A minibinder against a helical surface of a Hypoxylon DUF1772 protein

The surface that the binder covers is a largely hydrophobic stretch of helices on a DUF1772 domain-containing protein from an unclassified Hypoxylon. Valine, alanine and phenylalanine make up much of it, with arginines toward its ends. The binder is a 64-residue minibinder. All structures and effects on binding described here are computed, not measured in a laboratory.

The target sequence is: MSTHAPTPVPSTLRAVQATSIALLTTTAGLSASTSIFVVPRLMELQPRTLTSQFVRAIQSAHRLLVVPLVLPGFLNAYLAYRLPAKARLYALAAVLTFSNLPWTRAVMMPLNRKMERLNADPDGSENAHEVADKWATRNLYRGVVTFVAGCIGLYAALT

The starting design is: NDDGDGDGDDDEFYRFMDKLVVIGINMMPIIGAALYKKANPDYADEAEAIIQAAIAGIIEAINS

Structure prediction before any mutation:
């Protein structure tokens, strides 16, 4: 029967774990809240007001919610390298975190551009409420994946 | 250093975002190949080739 008792995790790596978990869970909550709370309130507005407020509120939030995910992606990749007993968990957390970037480019930005076009041409043929609803639904991928990545990092740190 | 100073720099932000997408796309195979390399030492050269190609893709995006 082999024993497998790794040394205690150094305090610097504990700080990296805590930072990554805090960034992922906070960003996940903020991202999910745009879909659950913010967009539904915007959808109570008339289409012209919906499009202008969506562009002002959601487009600016885009920078605050997506760009900071690069750091915990790299932090989890670093933890996978430094903590080989948990490498698969941290690698999965890193991949899930980084997957937000292609999702944003391929799925979210086309909807953002549709809202920008509707804001610029209020007589357009597309329904602003339908675009906002699609946005809120598809943004839930980013909230869920980011939360799951944070939970994986937490599980890896606690076990 | 694309810090987004001033009004009307949305085009610079979108270029920066495209670079981040390339980083994200290439980091996923780097992570996967690094794990594969550790688990399969006999294939370390192939795994390292994947890592180096993905690093080159990141460097190209940063410098573009």
């Amino acid at each position: 029967m082999s024993t497998h008792a790794p040394t205690p995790v150094p305090s610097t790596l504990r700080a990296v774990q805590a930072t990554s978990i805090a960034l992922l869970t906070t960003t996940a909550g903020l991202s999910a809240s745009t879909s659950i709370f913010v967009v539904p309130r915007l959808m109570e507005l008339q289409p012209r007001t919906l499009t202008s407020q969506f562009v002002r509120a959601i487009q600016s939030a885009h920078r605050l919610l997506v760009v900071p995910l690069v750091l915990p992606g790299f932090l989890n990749a670093y933890l996978a390298y430094r903590l080989p007993a948990k490498a698969r968990l941290y690698a999965l957390a890193a991949v899930l975190t980084f997957s937000n970037l292609p999702w944003t480019r391929a799925v979210m930005m086309p909807l953002n551009r549709k809202m920008e076009r509707l804001n610029a041409d209020p007589d357009g043929s597309e329904n602003a409420h339908e675009v906002a609803d699609k946005w809120a639904t598809r943004n839930l991928y980013r909230g869920v994946v980011t939360f799951v990545a944070g939970c994986i990092g937490l599980y890896a740190a606690l076990t | 250093n694309d810090d987004g100073d001033g009004d009307g720099d949305d085009d610079e932000f979108y270029r920066f975002m495209d670079k981040l997408v390339v980083i994200g796309i290439n980091m996923m195979p780097i992570i996967g190949a690094a794990l594969y390399k550790k688990a399969n030492p006999d294939y370390a050269d192939e795994a390292e080739a994947i890592i180096q190609a993905a690093i080159a893709g990141i460097i190209e995006a940063i410098n573009s």

The starting design, which serves as the first lead, meets the target through its first helix. Binder Asp10 and Asp18 form salt bridges with target Arg63 and Arg105, respectively. A mostly nonpolar face, running from binder Phe13 to Leu35, supplies the rest of the interface. Each mutant is made from the current lead and compared with it.

The first mutant has lysine in place of Asp18, valine in place of Met27 and leucine in place of Ile31, and is predicted to be a far weaker binder than the current lead. In the lead, Asp18 pairs with target Arg105, while the other two residues share target Phe98. Lysine would bring like charges together, but the mutant cannot be placed reliably on the target, so repulsion is only a possible cause.

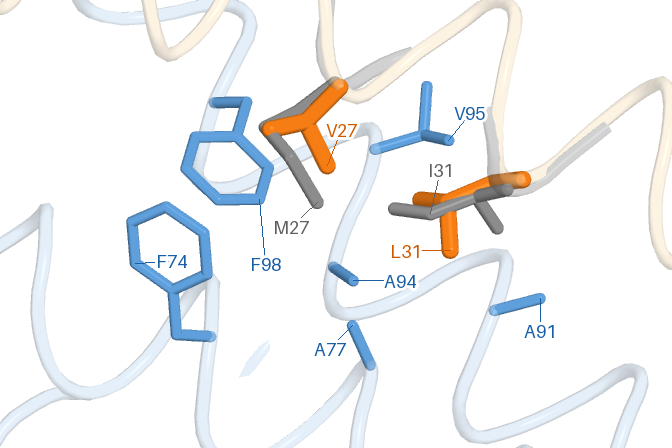
Leucine for Ile31 and valine for Met27 are overlaid on the lead's pose near target Phe74, Val95 and Phe98, with old side chains gray, new ones orange and target residues blue. These views use one predicted model apiece and draw its polar contacts as dashes; only those that persist from model to model count as bonds in the text.

With tyrosine in place of Phe13, glutamine in place of Tyr14 and leucine in place of Lys38, the modelled interaction is greatly weakened. No dependable complex emerges. In the lead, Phe13 lies against target Arg63 and Val67, and Tyr14 rests on target Met109 and hydrogen-bonds to target Glu116. Lys38 has no lasting partner, so the two aromatic positions are the likelier sources of the loss.

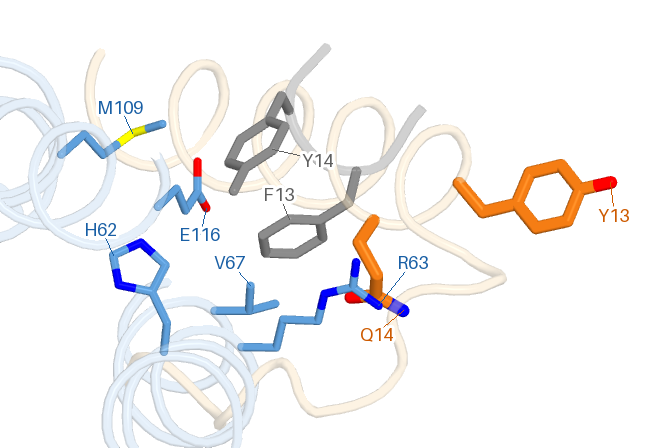
Tyrosine for Phe13 and glutamine for Tyr14 are overlaid on the lead's pose beside target Arg63, Val67, Met109 and Glu116.

Isoleucine in place of Met28, evaluated alone, hurts predicted binding. The methionine touches target Val95, Phe98 and Ser99, whereas isoleucine keeps the first two and loses the serine. Both side chains are hydrophobic, which suggests that the length and flexibility of methionine matter here.

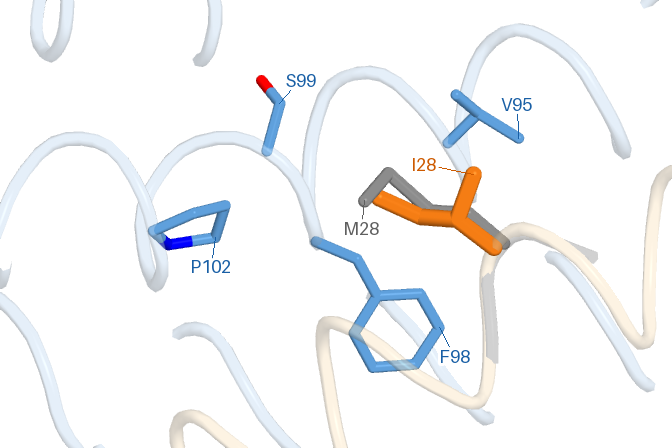
Isoleucine for Met28 is shown with target Val95, Phe98 and Ser99.

A mutant with glutamine in place of Phe13, valine in place of Met17 and glutamine in place of Val21 is expected to underperform the current lead by a wide margin. Its position on the target is uncertain. Met17 ordinarily meets target Val66 and Thr104, and Val21 meets target Leu101 and Arg105. Shortening one side chain and making its neighbours on the helix face polar plausibly erodes this hydrophobic patch.

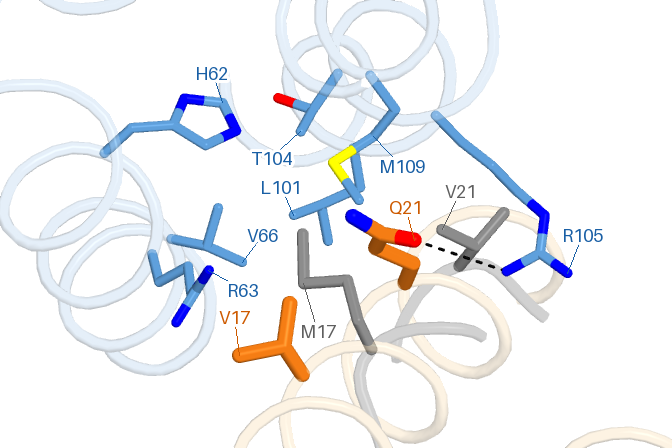
Glutamine for Val21 and valine for Met17 appear with target Val66, Leu101, Thr104 and Arg105.

Glutamine in place of both Met17 and Met27, with tyrosine in place of Lys38, gives a complex predicted to be much looser than that of the current lead. The lead's methionines cover separate patches, one at target Val66 and the other at target Phe74 and Phe98. Glutamine has similar length, but its amide is costly to bury. That may be the difficulty, though there is no trustworthy arrangement to inspect.

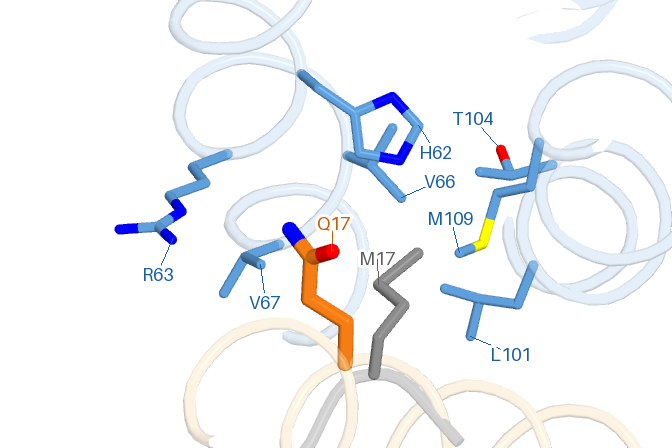
Glutamine for Met17 is superimposed on the lead's pose near target Val66 and Thr104.

Glutamate in place of Phe13, tryptophan in place of Met17 and asparagine in place of Met27 push computed binding sharply downward. The mutant finds no convincing fit. In the lead's geometry, it would put a charge by target Val67, a very large ring by target Val66 and a short amide by target Phe74, any of which could be responsible.

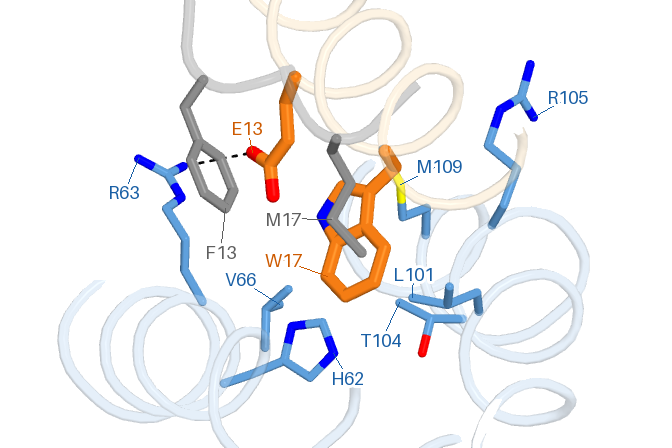
Tryptophan for Met17 and glutamate for Phe13 are drawn with target Arg63, Val66 and Thr104.

Against the current lead, the mutant with tyrosine in place of Phe13, serine in place of Gly24 and phenylalanine in place of Met27 is predicted to be much the weaker binder. Gly24 only grazes target Phe98 and Leu101, so a side chain there might crowd them, as might a rigid ring at binder position 27. Tyrosine at position 13 has now featured in two poor mutants, though never alone. Without a reliable complex, the cause stays open.

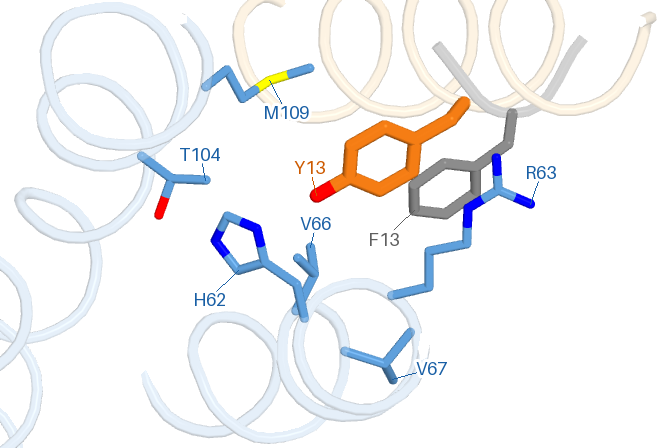
Tyrosine for Phe13 is shown with target Arg63, Val66 and Val67.

With phenylalanine in place of Met17, the modelled interaction is greatly strengthened, and this mutant becomes the current lead. The ring retains methionine's contacts with target Val66 and Thr104 and extends to target Leu101, Arg105 and Met109. It appears to fill a space that methionine occupies only in part. The gain belongs to this substitution alone, and comes even though binder Phe16 loses touch with target Val67.

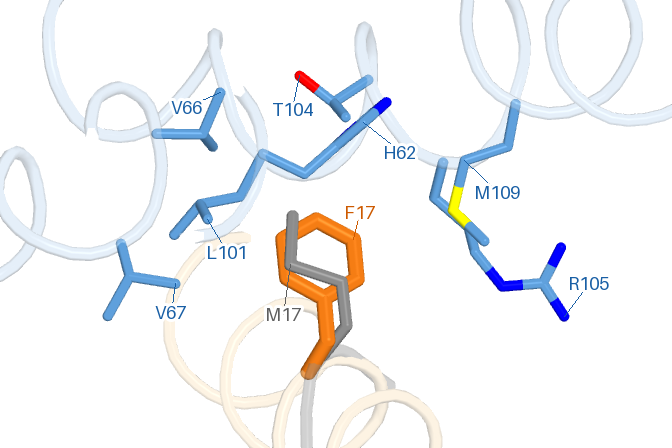
Phenylalanine for Met17 is shown among target Val66, Leu101, Thr104, Arg105 and Met109.

Glycine in place of Asp5, glutamate in place of Tyr14 and isoleucine in place of Pro29, evaluated together, help predicted binding, and all three are carried forward. Glu14 stays against target Met109 and adds a salt bridge to target Arg113. Binder positions 5 and 29 make no persistent contact before or after, although removing a proline may regularize the helix. Binder Met28 gains target Pro102, while binder Phe13 leaves target Val67 and binder Leu20 leaves target Val67 and Val70. The benefit cannot be assigned to any one substitution.

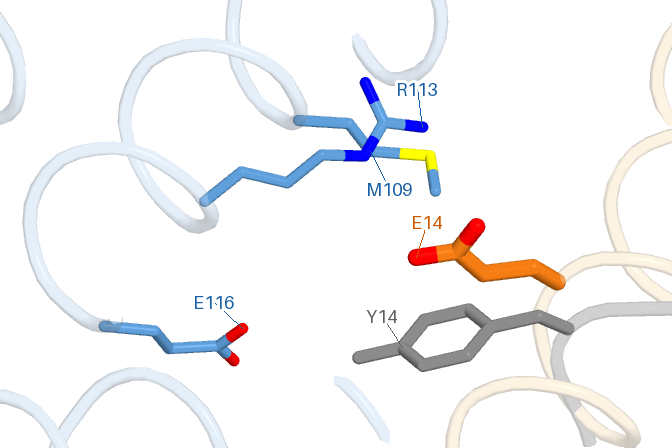
Glutamate for Tyr14 appears with target Met109, Arg113 and Glu116.

A mutant with glutamine in place of Asp9, arginine in place of Phe13 and tyrosine in place of Ile31 is expected to fall far short of the current lead. Its binding geometry is unresolved. Asp9 skims target Arg63 and Phe13 rests on it, so the substitutions remove a negative charge and add a positive one near that arginine. Tyrosine may also be too bulky for the site of Ile31, among target Ala91, Val95 and Phe98.

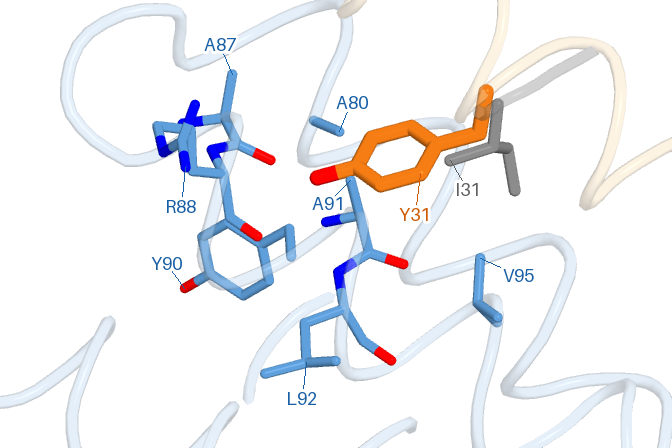
Tyrosine for Ile31 is overlaid on the lead's pose near target Ala87, Arg88, Ala91 and Val95.

Glutamine in place of Phe17 is predicted to give looser binding than the current lead. Where the ring nestles among target Val66, Leu101, Thr104, Arg105 and Met109, glutamine merely brushes target His62, Val66 and Thr104. Together with the earlier comparison to methionine, this implies a site suited to a broad, nonpolar side chain of about phenylalanine's size.

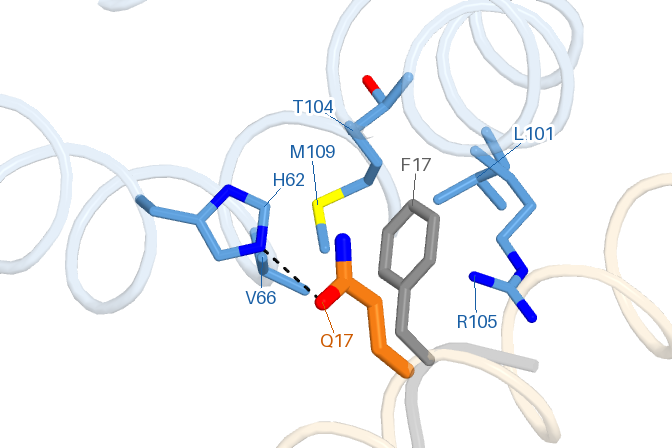
Glutamine for Phe17 is drawn with target His62, Val66, Leu101 and Thr104.

Tryptophan in place of Phe13, methionine in place of Leu35 and glycine in place of Ala54 push computed binding upward, and this mutant takes over as the current lead. Leu35 touches only target Ala91, whereas the longer methionine also reaches target Ala87 and Arg88. Trp13 keeps target Arg63 but gives up target Val66, and position 54, in the binder's second helix, has no regular contact in either design. Binder Phe16 and Leu20 return to target Val67, Leu20 also regains target Val70, and binder Met28 releases target Pro102. The added reach at position 35 may contribute, but its effect is not isolated.

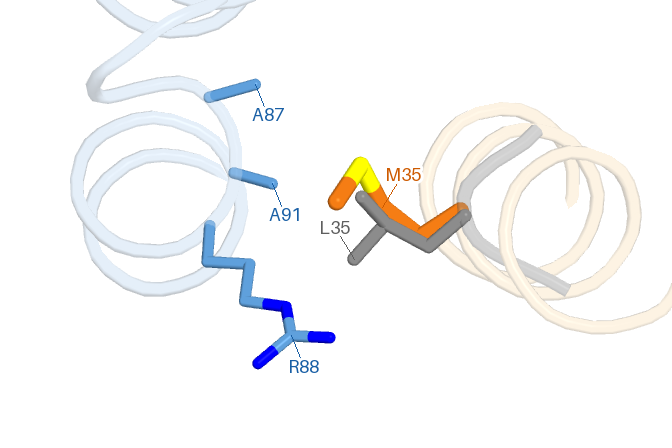
Methionine for Leu35 is shown with target Ala87, Arg88 and Ala91.

Compared with the current lead, the mutant with leucine in place of Ile31 is predicted to be about as good a binder, and it is not adopted. Leucine keeps target Ala77, Ala91, Val95 and Phe98 and adds target Ala94. Binder Lys38 gains a hydrogen bond to the backbone of target Pro84, while binder Phe16 slips off target Val67. The site seems to accept either isomer, which hints that the first mutant suffers from its other substitutions.

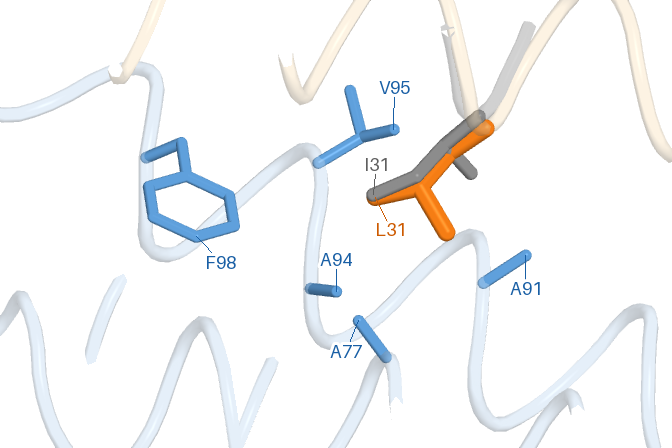
Leucine for Ile31 appears among target Ala77, Ala91, Ala94, Val95 and Phe98.

With tyrosine in place of Glu14, valine in place of Met27 and threonine in place of Ile31, the modelled interaction is severely weakened. Glu14, which in this lead lacks its earlier salt bridge, lies on target Met109; tyrosine does too, and restores the hydrogen bond to target Glu116. Val27 still meets target Phe74 and Phe98, but Thr31 loses target Ala77 and Phe98. Target Pro102 passes from binder Val21 to Met28, and binder Phe16 leaves target Val67. A smaller, polar residue in the hydrophobic site at position 31 is a plausible cause, though the other substitutions may share the blame.

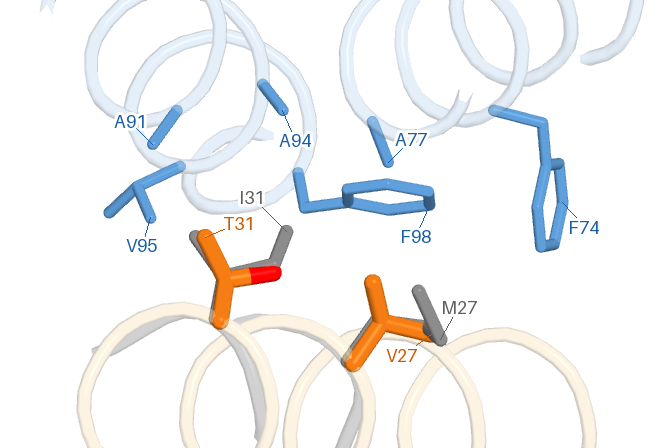
Threonine for Ile31 and valine for Met27 are drawn with target Phe74, Ala77, Val95 and Phe98.

Asparagine in place of Phe16, evaluated alone, neither clearly helps nor hurts predicted binding, and the lead keeps its phenylalanine. The ring leans on target Val67, whereas asparagine finds no stable partner. This contact comes and goes in other mutants and appears to be dispensable.

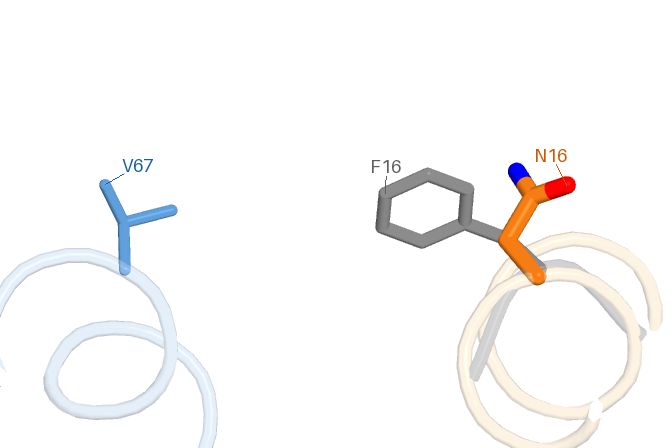
Asparagine for Phe16 is shown with target Val67.

A mutant with phenylalanine in place of Leu20, valine in place of Met27 and glutamate in place of Met28 is expected to perform far below the current lead. No credible bound arrangement is found. In the lead, these residues cover a strip from target Val67 and Val70 to target Val95 and Phe98. Burying a carboxylate there would probably be costly, and the altered shapes at binder positions 20 and 27 may add to the penalty.

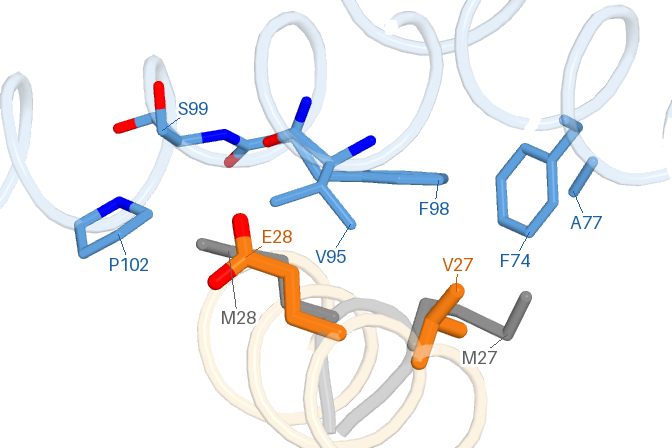
Glutamate for Met28 and valine for Met27 appear with target Phe74, Val95, Phe98 and Ser99.

Serine in place of Asp18, phenylalanine in place of Ile23 and arginine in place of Met28 are predicted to leave binding much looser than in the current lead. The substitutions remove the partner of target Arg105, enlarge the residue on target Phe74 and bring a charge toward target Val95 and Phe98. Each could be harmful, but the mutant's placement is too uncertain to distinguish them.

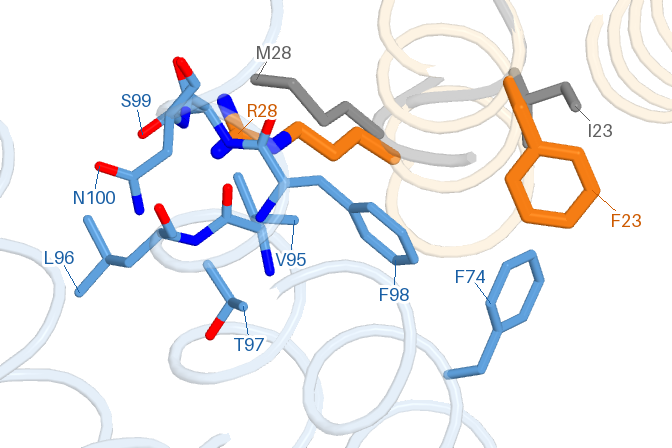
Arginine for Met28 and phenylalanine for Ile23 are superimposed on the lead's pose near target Phe74, Val95, Phe98 and Ser99.

The best design overall is the mutant that introduces Trp13, Met35 and Gly54, having inherited Phe17, Gly5, Glu14 and Ile29. Its interface is modelled with confidence, and it is predicted to bind far better than the starting design.

Its sequence is: NDDGGGDGDDDEWERFFDKLVVIGINMMIIIGAAMYKKANPDYADEAEAIIQAGIAGIIEAINS

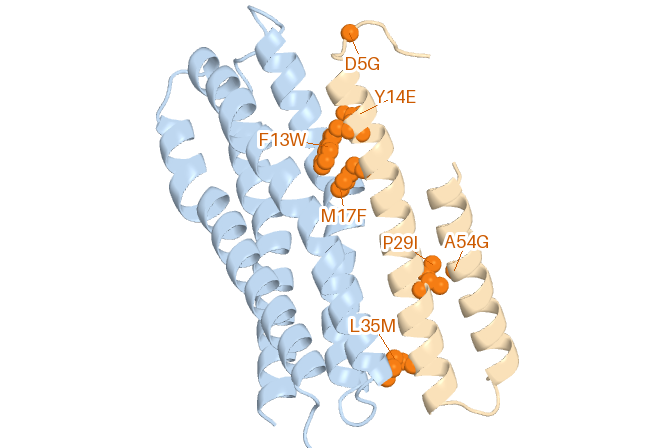
The whole final complex is shown with the target pale blue, the binder pale orange and the side chains that differ from the start as orange spheres.

For this target, the predictions favor a long hydrophobic helix face. The clearest preference is for phenylalanine at binder position 17, between target Val66, Leu101 and Met109, where it surpasses both methionine and glutamine. Around target Phe98, methionine is preferred to isoleucine at binder position 28, and either isoleucine or leucine serves at position 31. Binder Leu20, Val21, Ile23, Ile25 and Met27 complete the nonpolar face, while binder Asp10 and Asp18 pair with target Arg63 and Arg105, although none of these is tested alone. Binder Trp13, Glu14, Ile29 and Met35 are favored only as members of combinations, and position 16 does not need its ring.

The predictions disfavor polar or charged side chains in the middle of this face, at binder positions 17, 21, 27, 28 and 31, as well as a nonaromatic residue at position 13 or loss of the acid at position 18. Except at position 17, these cautions are inferred from mutants with several substitutions. The favored binder keeps closely fitting nonpolar side chains along the centre of the interface and places its acidic residues beside the target's arginines.